Mutations in a nanobody against a Rhodanobacter tail assembly chaperone

The nanobody covers a mostly helical surface of a tail assembly chaperone from an unclassified Rhodanobacter. This surface combines acidic side chains, an exposed loop and a patch of leucine and phenylalanine, with a strand to one side. All structures and binding changes described here are computed predictions, not experimental observations.

Target sequence: MAGAGFHHHADIEARMLTTDTTSDTFTRTVKVRFATESGGFREGDFKASFRRITKERLDEFLDDEAGYTQSEVLDEVLTGVSGIGQKGEDGKIEELPPADQLKWVRNSIECCNAAFRDFFEAMRQDNGAEKTSKKRR

Starting nanobody: QVQLVESGGGLVQAGGSLRLSCAASGSHFDRSTAGWYRQAPGKQRELVAAITSDGSTTYADSVKGRFTLSRDNAKNTVYLQMNSLKPEDTAVYYCNVNRLFEYWGQGTQVTVSS

Predicted starting complex, target first:
Amino acid sequence: MAGAGFHHHADIEARMLTTDTTSDTFTRTVKVRFATESGGFREGDFKASFRRITKERLDEFLDDEAGYTQSEVLDEVLTGVSGIGQKGEDGKIEELPPADQLKWVRNSIECCNAAFRDFFEAMRQDNGAEKTSKKRR
Amino acid sequence: QVQLVESGGGLVQAGGSLRLSCAASGSHFDRSTAGWYRQAPGKQRELVAAITSDGSTTYADSVKGRFTLSRDNAKNTVYLQMNSLKPEDTAVYYCNVNRLFEYWGQGTQVTVSS
């Protein structure tokens, strides 16, 4: 039985990263605000599925000379959306088919801005140790 | 990093006109969506007008027919021509440019007196 200050070989190996540690996709709950005519706002959220990209690809997107747009990045990384519905004939809210949800989100400036922000925050914040690291060279 | 420099704000009597300009630094302005938002005291910032890279424009209902948005990609500049100004147009006007990330200007005050 290992104490708090003693690390067993199996404990060390259980924390070892392997090349398959991360999935090709990940999910975030994206919070969105919509302005209203009265000057207030409405809040909502949806779940976004994102393709994980490499650091090299992220650096390519961030290269100002390449000229990538938000839309082009989302075309590559936003693979799915859930949590978007509409009222049916009976007044009950029904979730839209997956392709229709993605289309609706992609046609919403507010949703695209929020999804894009959450994607880059996830790619950078999920590597939070790196934001304090000096391992460039 | 993109920096935005606004100009053209000021005090004007109702019925008058102003032209706001926003010059953007950086590259690929022609691929951006650019426009103007405004915020009156105690109110939420609201879209006034936006123009996409392909030239499509969107206007708030309250300014349609009075305001005209245009862009000059050679000068990395977006313009807001504001005609027939009303006291309710009084606000701080913010330039917004969005290609990859969203950038905001510092704001320019527009005051319309009756």
């Amino acid at each position: 039985m290992a104490g708090a200050g003693f690390h067993h070989h199996a404990d060390i190996e259980a924390r070892m990263l392997t090349t398959d540690t991360t999935s090709d996709t990940f999910t975030r709950t994206v919070k969105v605000r919509f302005a209203t005519e009265s000057g207030g706002f409405r809040e909502g959220d949806f779940k976004a599925s994102f393709r994980r990209i490499t650091k090299e690809r992220l650096d390519e997107f961030l290269d100002d000379e390449a000229g990538y747009t938000q839309s082009e990045v989302l075309d590559e990384v936003l693979t799915g959306v859930s949590g978007i519905g509409q009222k049916g004939e009976d007044g009950k809210i029904e979730e839209l088919p997956p392709a229709d949800q993605l289309k609706w989100v992609r046609n919403s400036i507010e949703c695209c801005n929020a999804a894009f922000r959450d994607f880059f925050e996830a790619m950078r914040q999920d590597n939070g140790a790196e934001k304090t690291s000096k391992k460039r060279r | 990093q993109v920096q935005l420099v606004e100009s053209g704000g000021g005090l004007v009597q109702a019925g008058g006109s102003l032209r706001l300009s926003c010059a953007a630094s950086g590259s690929h302005f022609d691929r951006s969506t650019a426009g103007w938002y405004r915020q009156a005291p105690g109110k939420q910032r609201e879209l006034v007008a936006a123009i996409t890279s392909d030239g499509s424009t969107t206007y708030a209902d309250s300014v349609k027919g009075r305001f005209t948005l245009s862009r000059d990609n050679a000068k990395n500049t977006v313009y807001l021509q504001m005609n027939s100004l009303k006291p309710e147009d009084t606000a701080v006007y913010y330039c917004n440019v969005n290609r990859l990330f969203e950038y905001w200007g510092q704001g320019t005050q527009v005051t319309v007196s009756s």

Residues are numbered sequentially along each chain, without an antibody numbering scheme. Each mutant is made from, and compared with, the running best, which is initially the starting nanobody.

1. Phe101Tyr, in CDR3, is predicted to bind worse. The original ring rests against target Leu62, Phe116 and Phe120, and the mutant cannot be placed reliably. Tyrosine adds only a hydroxyl, which may be costly to bury among these nonpolar side chains. Phe101 stays.

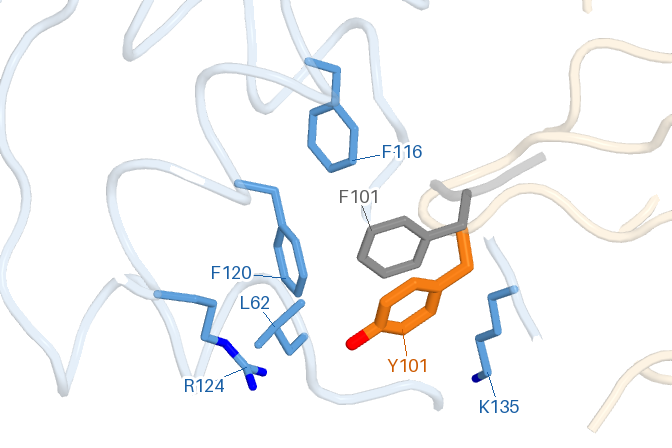
Phe101Tyr beside target Leu62, Phe116 and Phe120, with the old side chain in gray, the new one in orange and target residues in blue. These views use one predicted model apiece and draw its polar contacts as dashes; some don't hold up in repeat predictions, and the text doesn't count them.

2. Combining His28Ser in CDR1 with Asn98His in CDR3 gives worse predicted binding. His28 hydrogen-bonds to the backbone of target Glu65 and lies against Glu65 and Gly67, while Asn98 only grazes target Gln70 and Asn113. Serine may be too short to replace the histidine, but the mutant's placement is uncertain and the two effects cannot be separated. Neither mutation is kept.

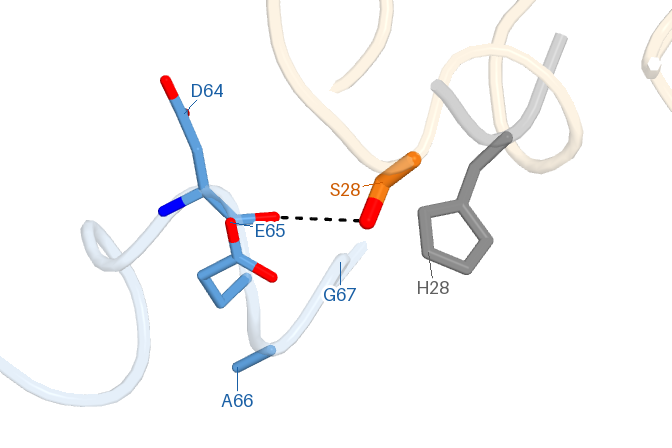
His28Ser with target Asp64, Glu65, Ala66 and Gly67.

3. With Arg99Pro in CDR3, the nanobody is predicted to bind far worse. Arg99 forms a salt bridge with target Asp64, hydrogen-bonds to the backbone of Gly67 and Tyr68, lies along Gly67 and Thr69, and pairs its own backbone with that of Gln70. No dependable complex emerges for proline, which lacks the charge, the reach and the backbone NH that could support these interactions. Arg99 is retained.

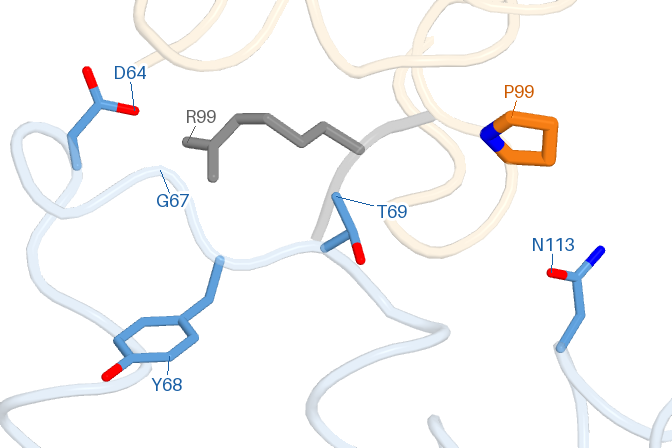
Arg99Pro laid onto the earlier design's pose, with target Asp64, Gly67, Tyr68 and Thr69.

4. The pair His28Asn and Leu100Val is also predicted to bind far worse and is discarded. It replaces both the CDR1 histidine beside target Glu65 and the CDR3 leucine that contacts target Leu62 and Phe116. The binding geometry is unresolved. Valine may fall short of the nonpolar patch, although either mutation could be responsible.

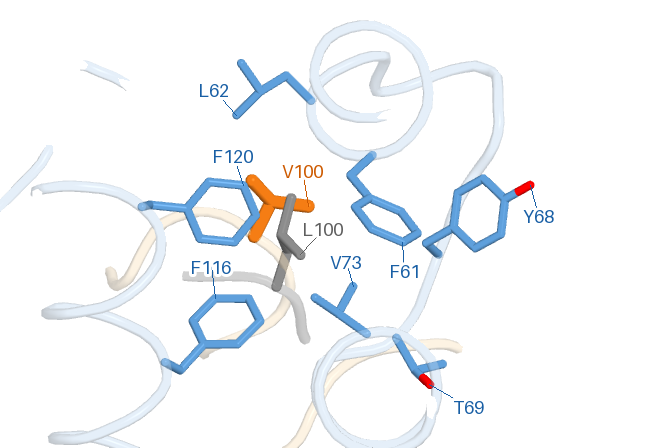
Leu100Val with target Phe61, Leu62, Phe116 and Phe120.

5. Thr33Ile in CDR1 together with Phe101Trp is predicted to bind better, and this mutant becomes the running best. Position 33 has no consistent target contact before or after. Trp101 keeps the contacts with target Leu62, Phe116 and Phe120, while the nanobody's His28 ceases to lie against Glu65. The larger ring plausibly covers more nonpolar surface, but the gain can be assigned only to the pair.

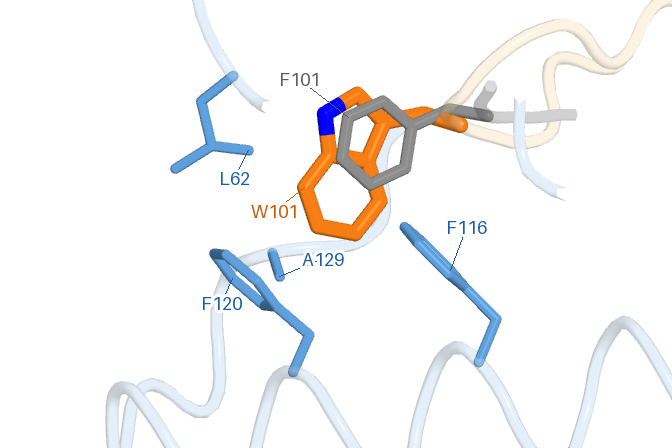
Phe101Trp with target Leu62, Phe116 and Phe120.

6. Predicted binding is far better with Asn98Ile, which is carried forward. In the running best, Asn98 hydrogen-bonds to target Asn113; isoleucine gives up that bond and sits against target Gln70. A compact nonpolar side chain may fit this space better and cost less to remove from water than an amide.

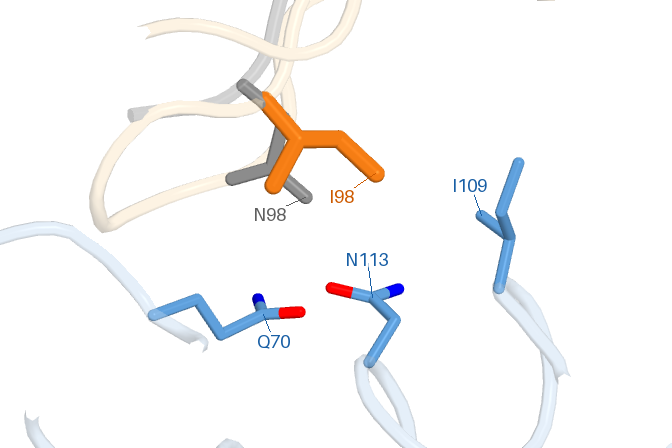
Asn98Ile with target Gln70, Ile109 and Asn113.

7. Arg31Gln, in CDR1, is predicted to bind far worse and is set aside. Arginine makes a salt bridge with target Glu72, hydrogen-bonds to the Gly67 backbone and rests on Thr69, whereas the shorter, neutral glutamine merely brushes Gly67 and Thr69. The nanobody's His28 also loses its hydrogen bond to the Glu65 backbone. A new bond from framework Gln44 to target Arg33 apparently cannot compensate.

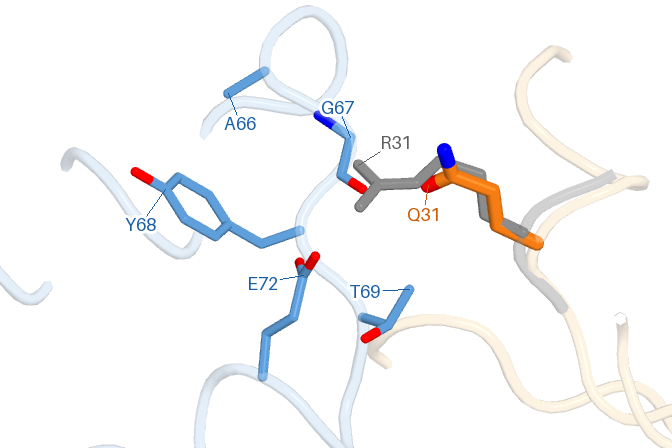
Arg31Gln with target Gly67, Thr69 and Glu72.

8. The CDR3 mutation Glu102Asp leads to worse predicted binding, so glutamate remains. Glu102 both touches and hydrogen-bonds to target Asn113. The shorter aspartate keeps the contact but loses the bond, and forms a salt bridge with target Arg117. The added ion pair does not appear to repay the loss of reach.

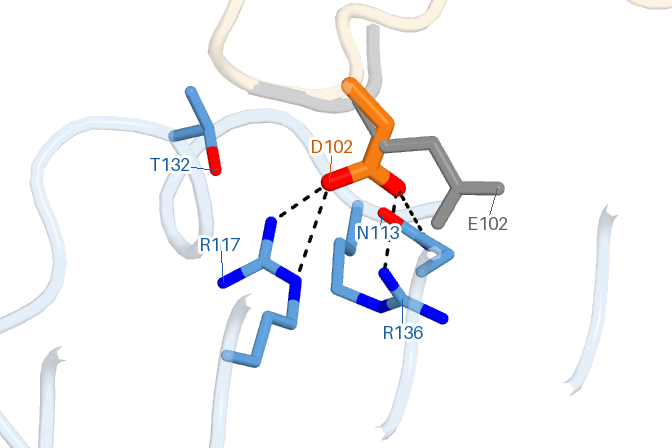
Glu102Asp with target Asn113 and Arg117.

9. A mutant carrying Ile98Trp and Arg99Leu is predicted to bind far worse, and the running best is unchanged. Its position on the target is uncertain. Leucine cannot reproduce the arginine's bonds to target Asp64 and the loop backbone, and tryptophan may be too bulky where isoleucine meets target Gln70. Their separate contributions are unknown.

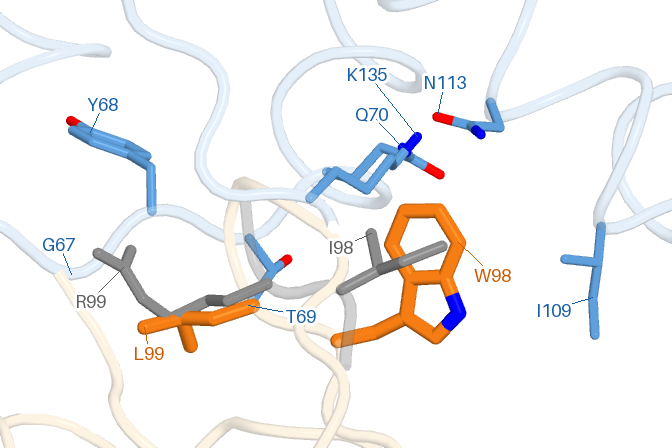
Ile98Trp and Arg99Leu with target Gly67, Tyr68, Thr69, Gln70 and Asn113.

10. Trp101Ile is predicted to bind worse and is not adopted. Of target Leu62, Phe116 and Phe120, isoleucine reaches only Phe120. Elsewhere, the nanobody's Ile98 gains contact with target Asn113 and its Glu102 pairs with Arg117, but framework Gln44 loses touch with target Gly39 and Gly40. Nonpolar character alone seems insufficient at position 101, where a broad ring can span the patch.

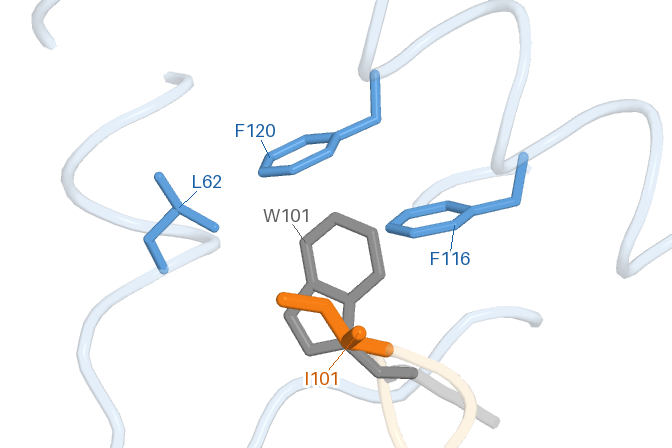
Trp101Ile with target Leu62, Phe116 and Phe120.

11. Reversing a charge with Arg99Glu makes predicted binding far worse. Of the arginine's contacts, only the backbone hydrogen bond with target Gln70 survives, and the new carboxylate is probably repelled by target Asp64. Neighboring interactions also disappear, linking the nanobody's His28, Leu100 and Glu102 to target Glu65, Gln70 and Asn113, respectively. Arg99, which seems to help seat the surrounding residues, stays.

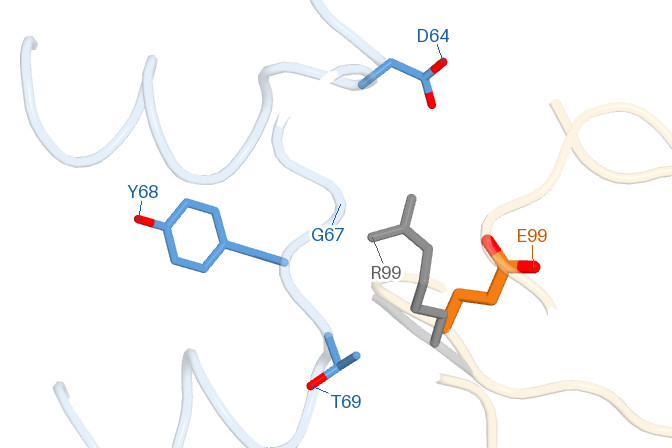
Arg99Glu with target Asp64, Gly67, Tyr68 and Thr69.

12. Ser27Arg and His28Val, both in CDR1, are together predicted to bind far worse and are dropped. Position 27 trades a hydrogen bond to target Asp64 for a salt bridge with Glu65. Valine makes no lasting contact, whereas histidine bonds to the backbone of target Asp64 and Glu65 and lies against Gly67. Framework Gln44 again parts from target Gly39 and Gly40. Losing histidine is a plausible cause, though it is not tested alone.

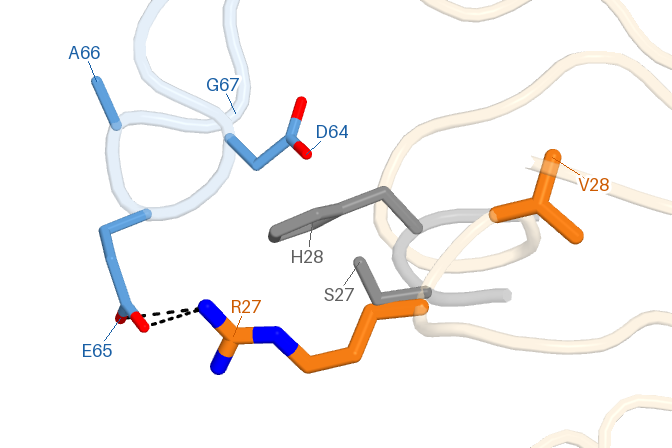
Ser27Arg and His28Val with target Asp64, Glu65, Ala66 and Gly67.

13. Reversing a charge with Glu102Arg yields a mutant predicted to bind better, which becomes the running best. Arginine gives up the hydrogen bond to target Asn113 but stays against that residue and forms a salt bridge with target Glu110. Framework Tyr37 also gains a hydrogen bond to Glu110. Set beside the aspartate mutant, this suggests that the site suits a long, positive side chain.

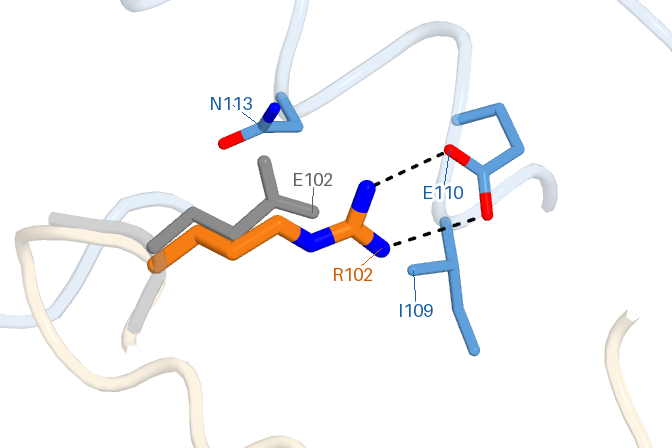
Glu102Arg with target Ile109, Glu110 and Asn113.

14. For Leu100Tyr, the prediction is far worse binding, and leucine is kept. Leu100 nestles against target Leu62 and Phe116 while its backbone hydrogen-bonds to Gln70. The tyrosine mutant has no well-defined placement, perhaps because a rigid, hydroxyl-bearing ring cannot fit the same space.

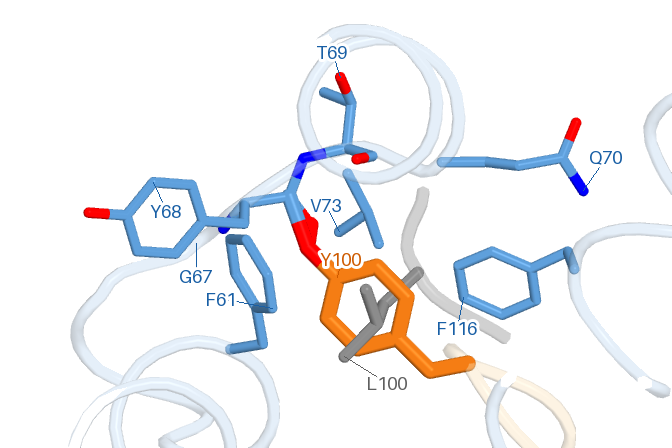
Leu100Tyr with target Phe61, Gln70, Val73 and Phe116.

15. Introducing Trp101Gln and Tyr103Trp into CDR3 is predicted to make binding far worse, and both are rejected. In the running best, Trp101 contacts target Leu62, Phe116, Phe120 and Arg136, while Tyr103 scarcely reaches target Lys135. The mutant's contacts cannot be established. Putting a polar amide on the nonpolar patch is the likelier cause, although position 103 may contribute.

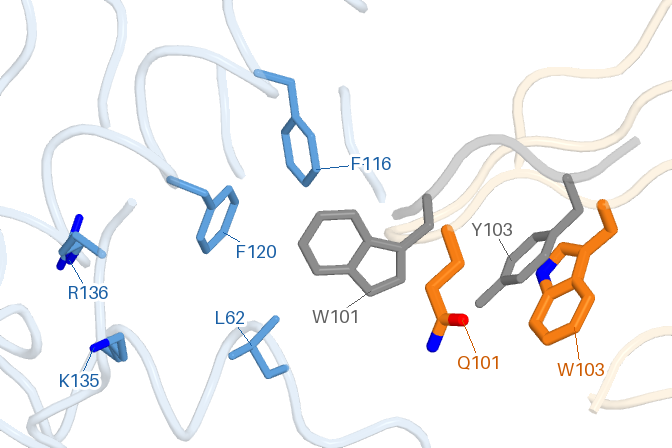
Trp101Gln and Tyr103Trp with target Leu62, Phe116, Phe120, Lys135 and Arg136.

16. Leu100Arg is predicted to bind far worse, so Leu100 remains. No trustworthy arrangement is found for this mutant. Arginine would bring a long, charged side chain to where leucine meets target Leu62 and Phe116. As with tyrosine, added size and polarity probably disrupt a close nonpolar fit.

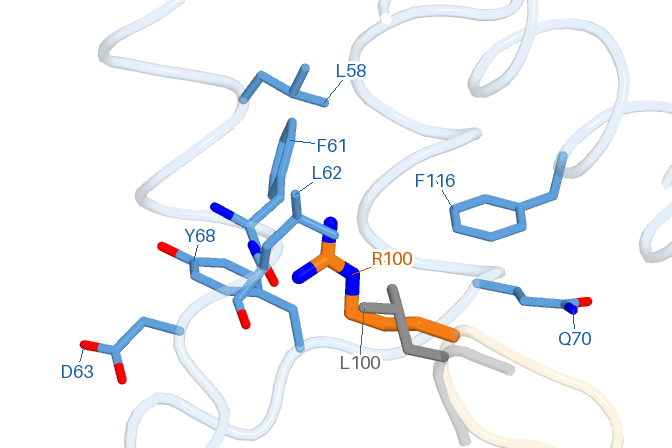
Leu100Arg laid onto the earlier design's pose, with target Phe61, Leu62, Gln70 and Phe116.

The best design overall is mutant 13, which carries Thr33Ile, Asn98Ile, Phe101Trp and Glu102Arg. It is predicted to bind far better than the starting nanobody, and its interface is modelled with confidence.

Final nanobody: QVQLVESGGGLVQAGGSLRLSCAASGSHFDRSIAGWYRQAPGKQRELVAAITSDGSTTYADSVKGRFTLSRDNAKNTVYLQMNSLKPEDTAVYYCNVIRLWRYWGQGTQVTVSS

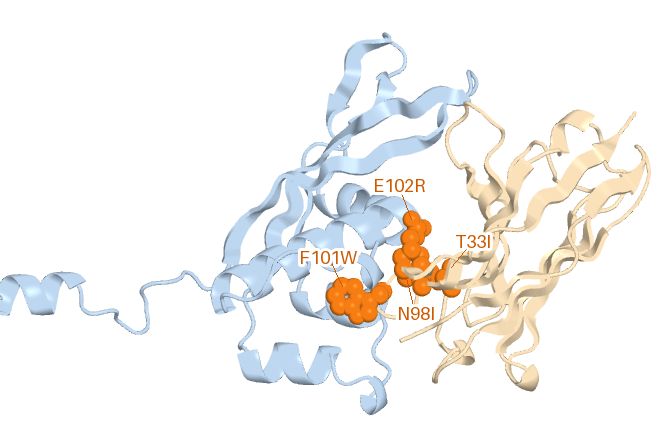
The final complex, with the target in pale blue, the nanobody in pale orange and side chains that differ from the start as orange spheres.

The predictions favor a binder that combines a fitted nonpolar center with positive charges facing the target's acids. Target Leu62, Phe116 and Phe120 are best served by leucine at nanobody position 100 and a broad aromatic ring at 101, with tryptophan favored in combination with Ile33, which contacts target Ile109 in the final model. Isoleucine at 98 suits the space beside target Gln70. Arginines at 31, 99 and 102 pair with target Glu72, Asp64 and Glu110, respectively, and the first two also bond to the target loop's backbone. His28 appears worth preserving, although it is only ever replaced alongside another residue.

The predictions disfavor bulkier or charged residues at 100, smaller or hydroxyl-bearing ones at 101, an acid at 102, and loss of arginine at 31 or 99. A new salt bridge is not by itself a sign of progress, since several mutants gain one and are still predicted to bind worse.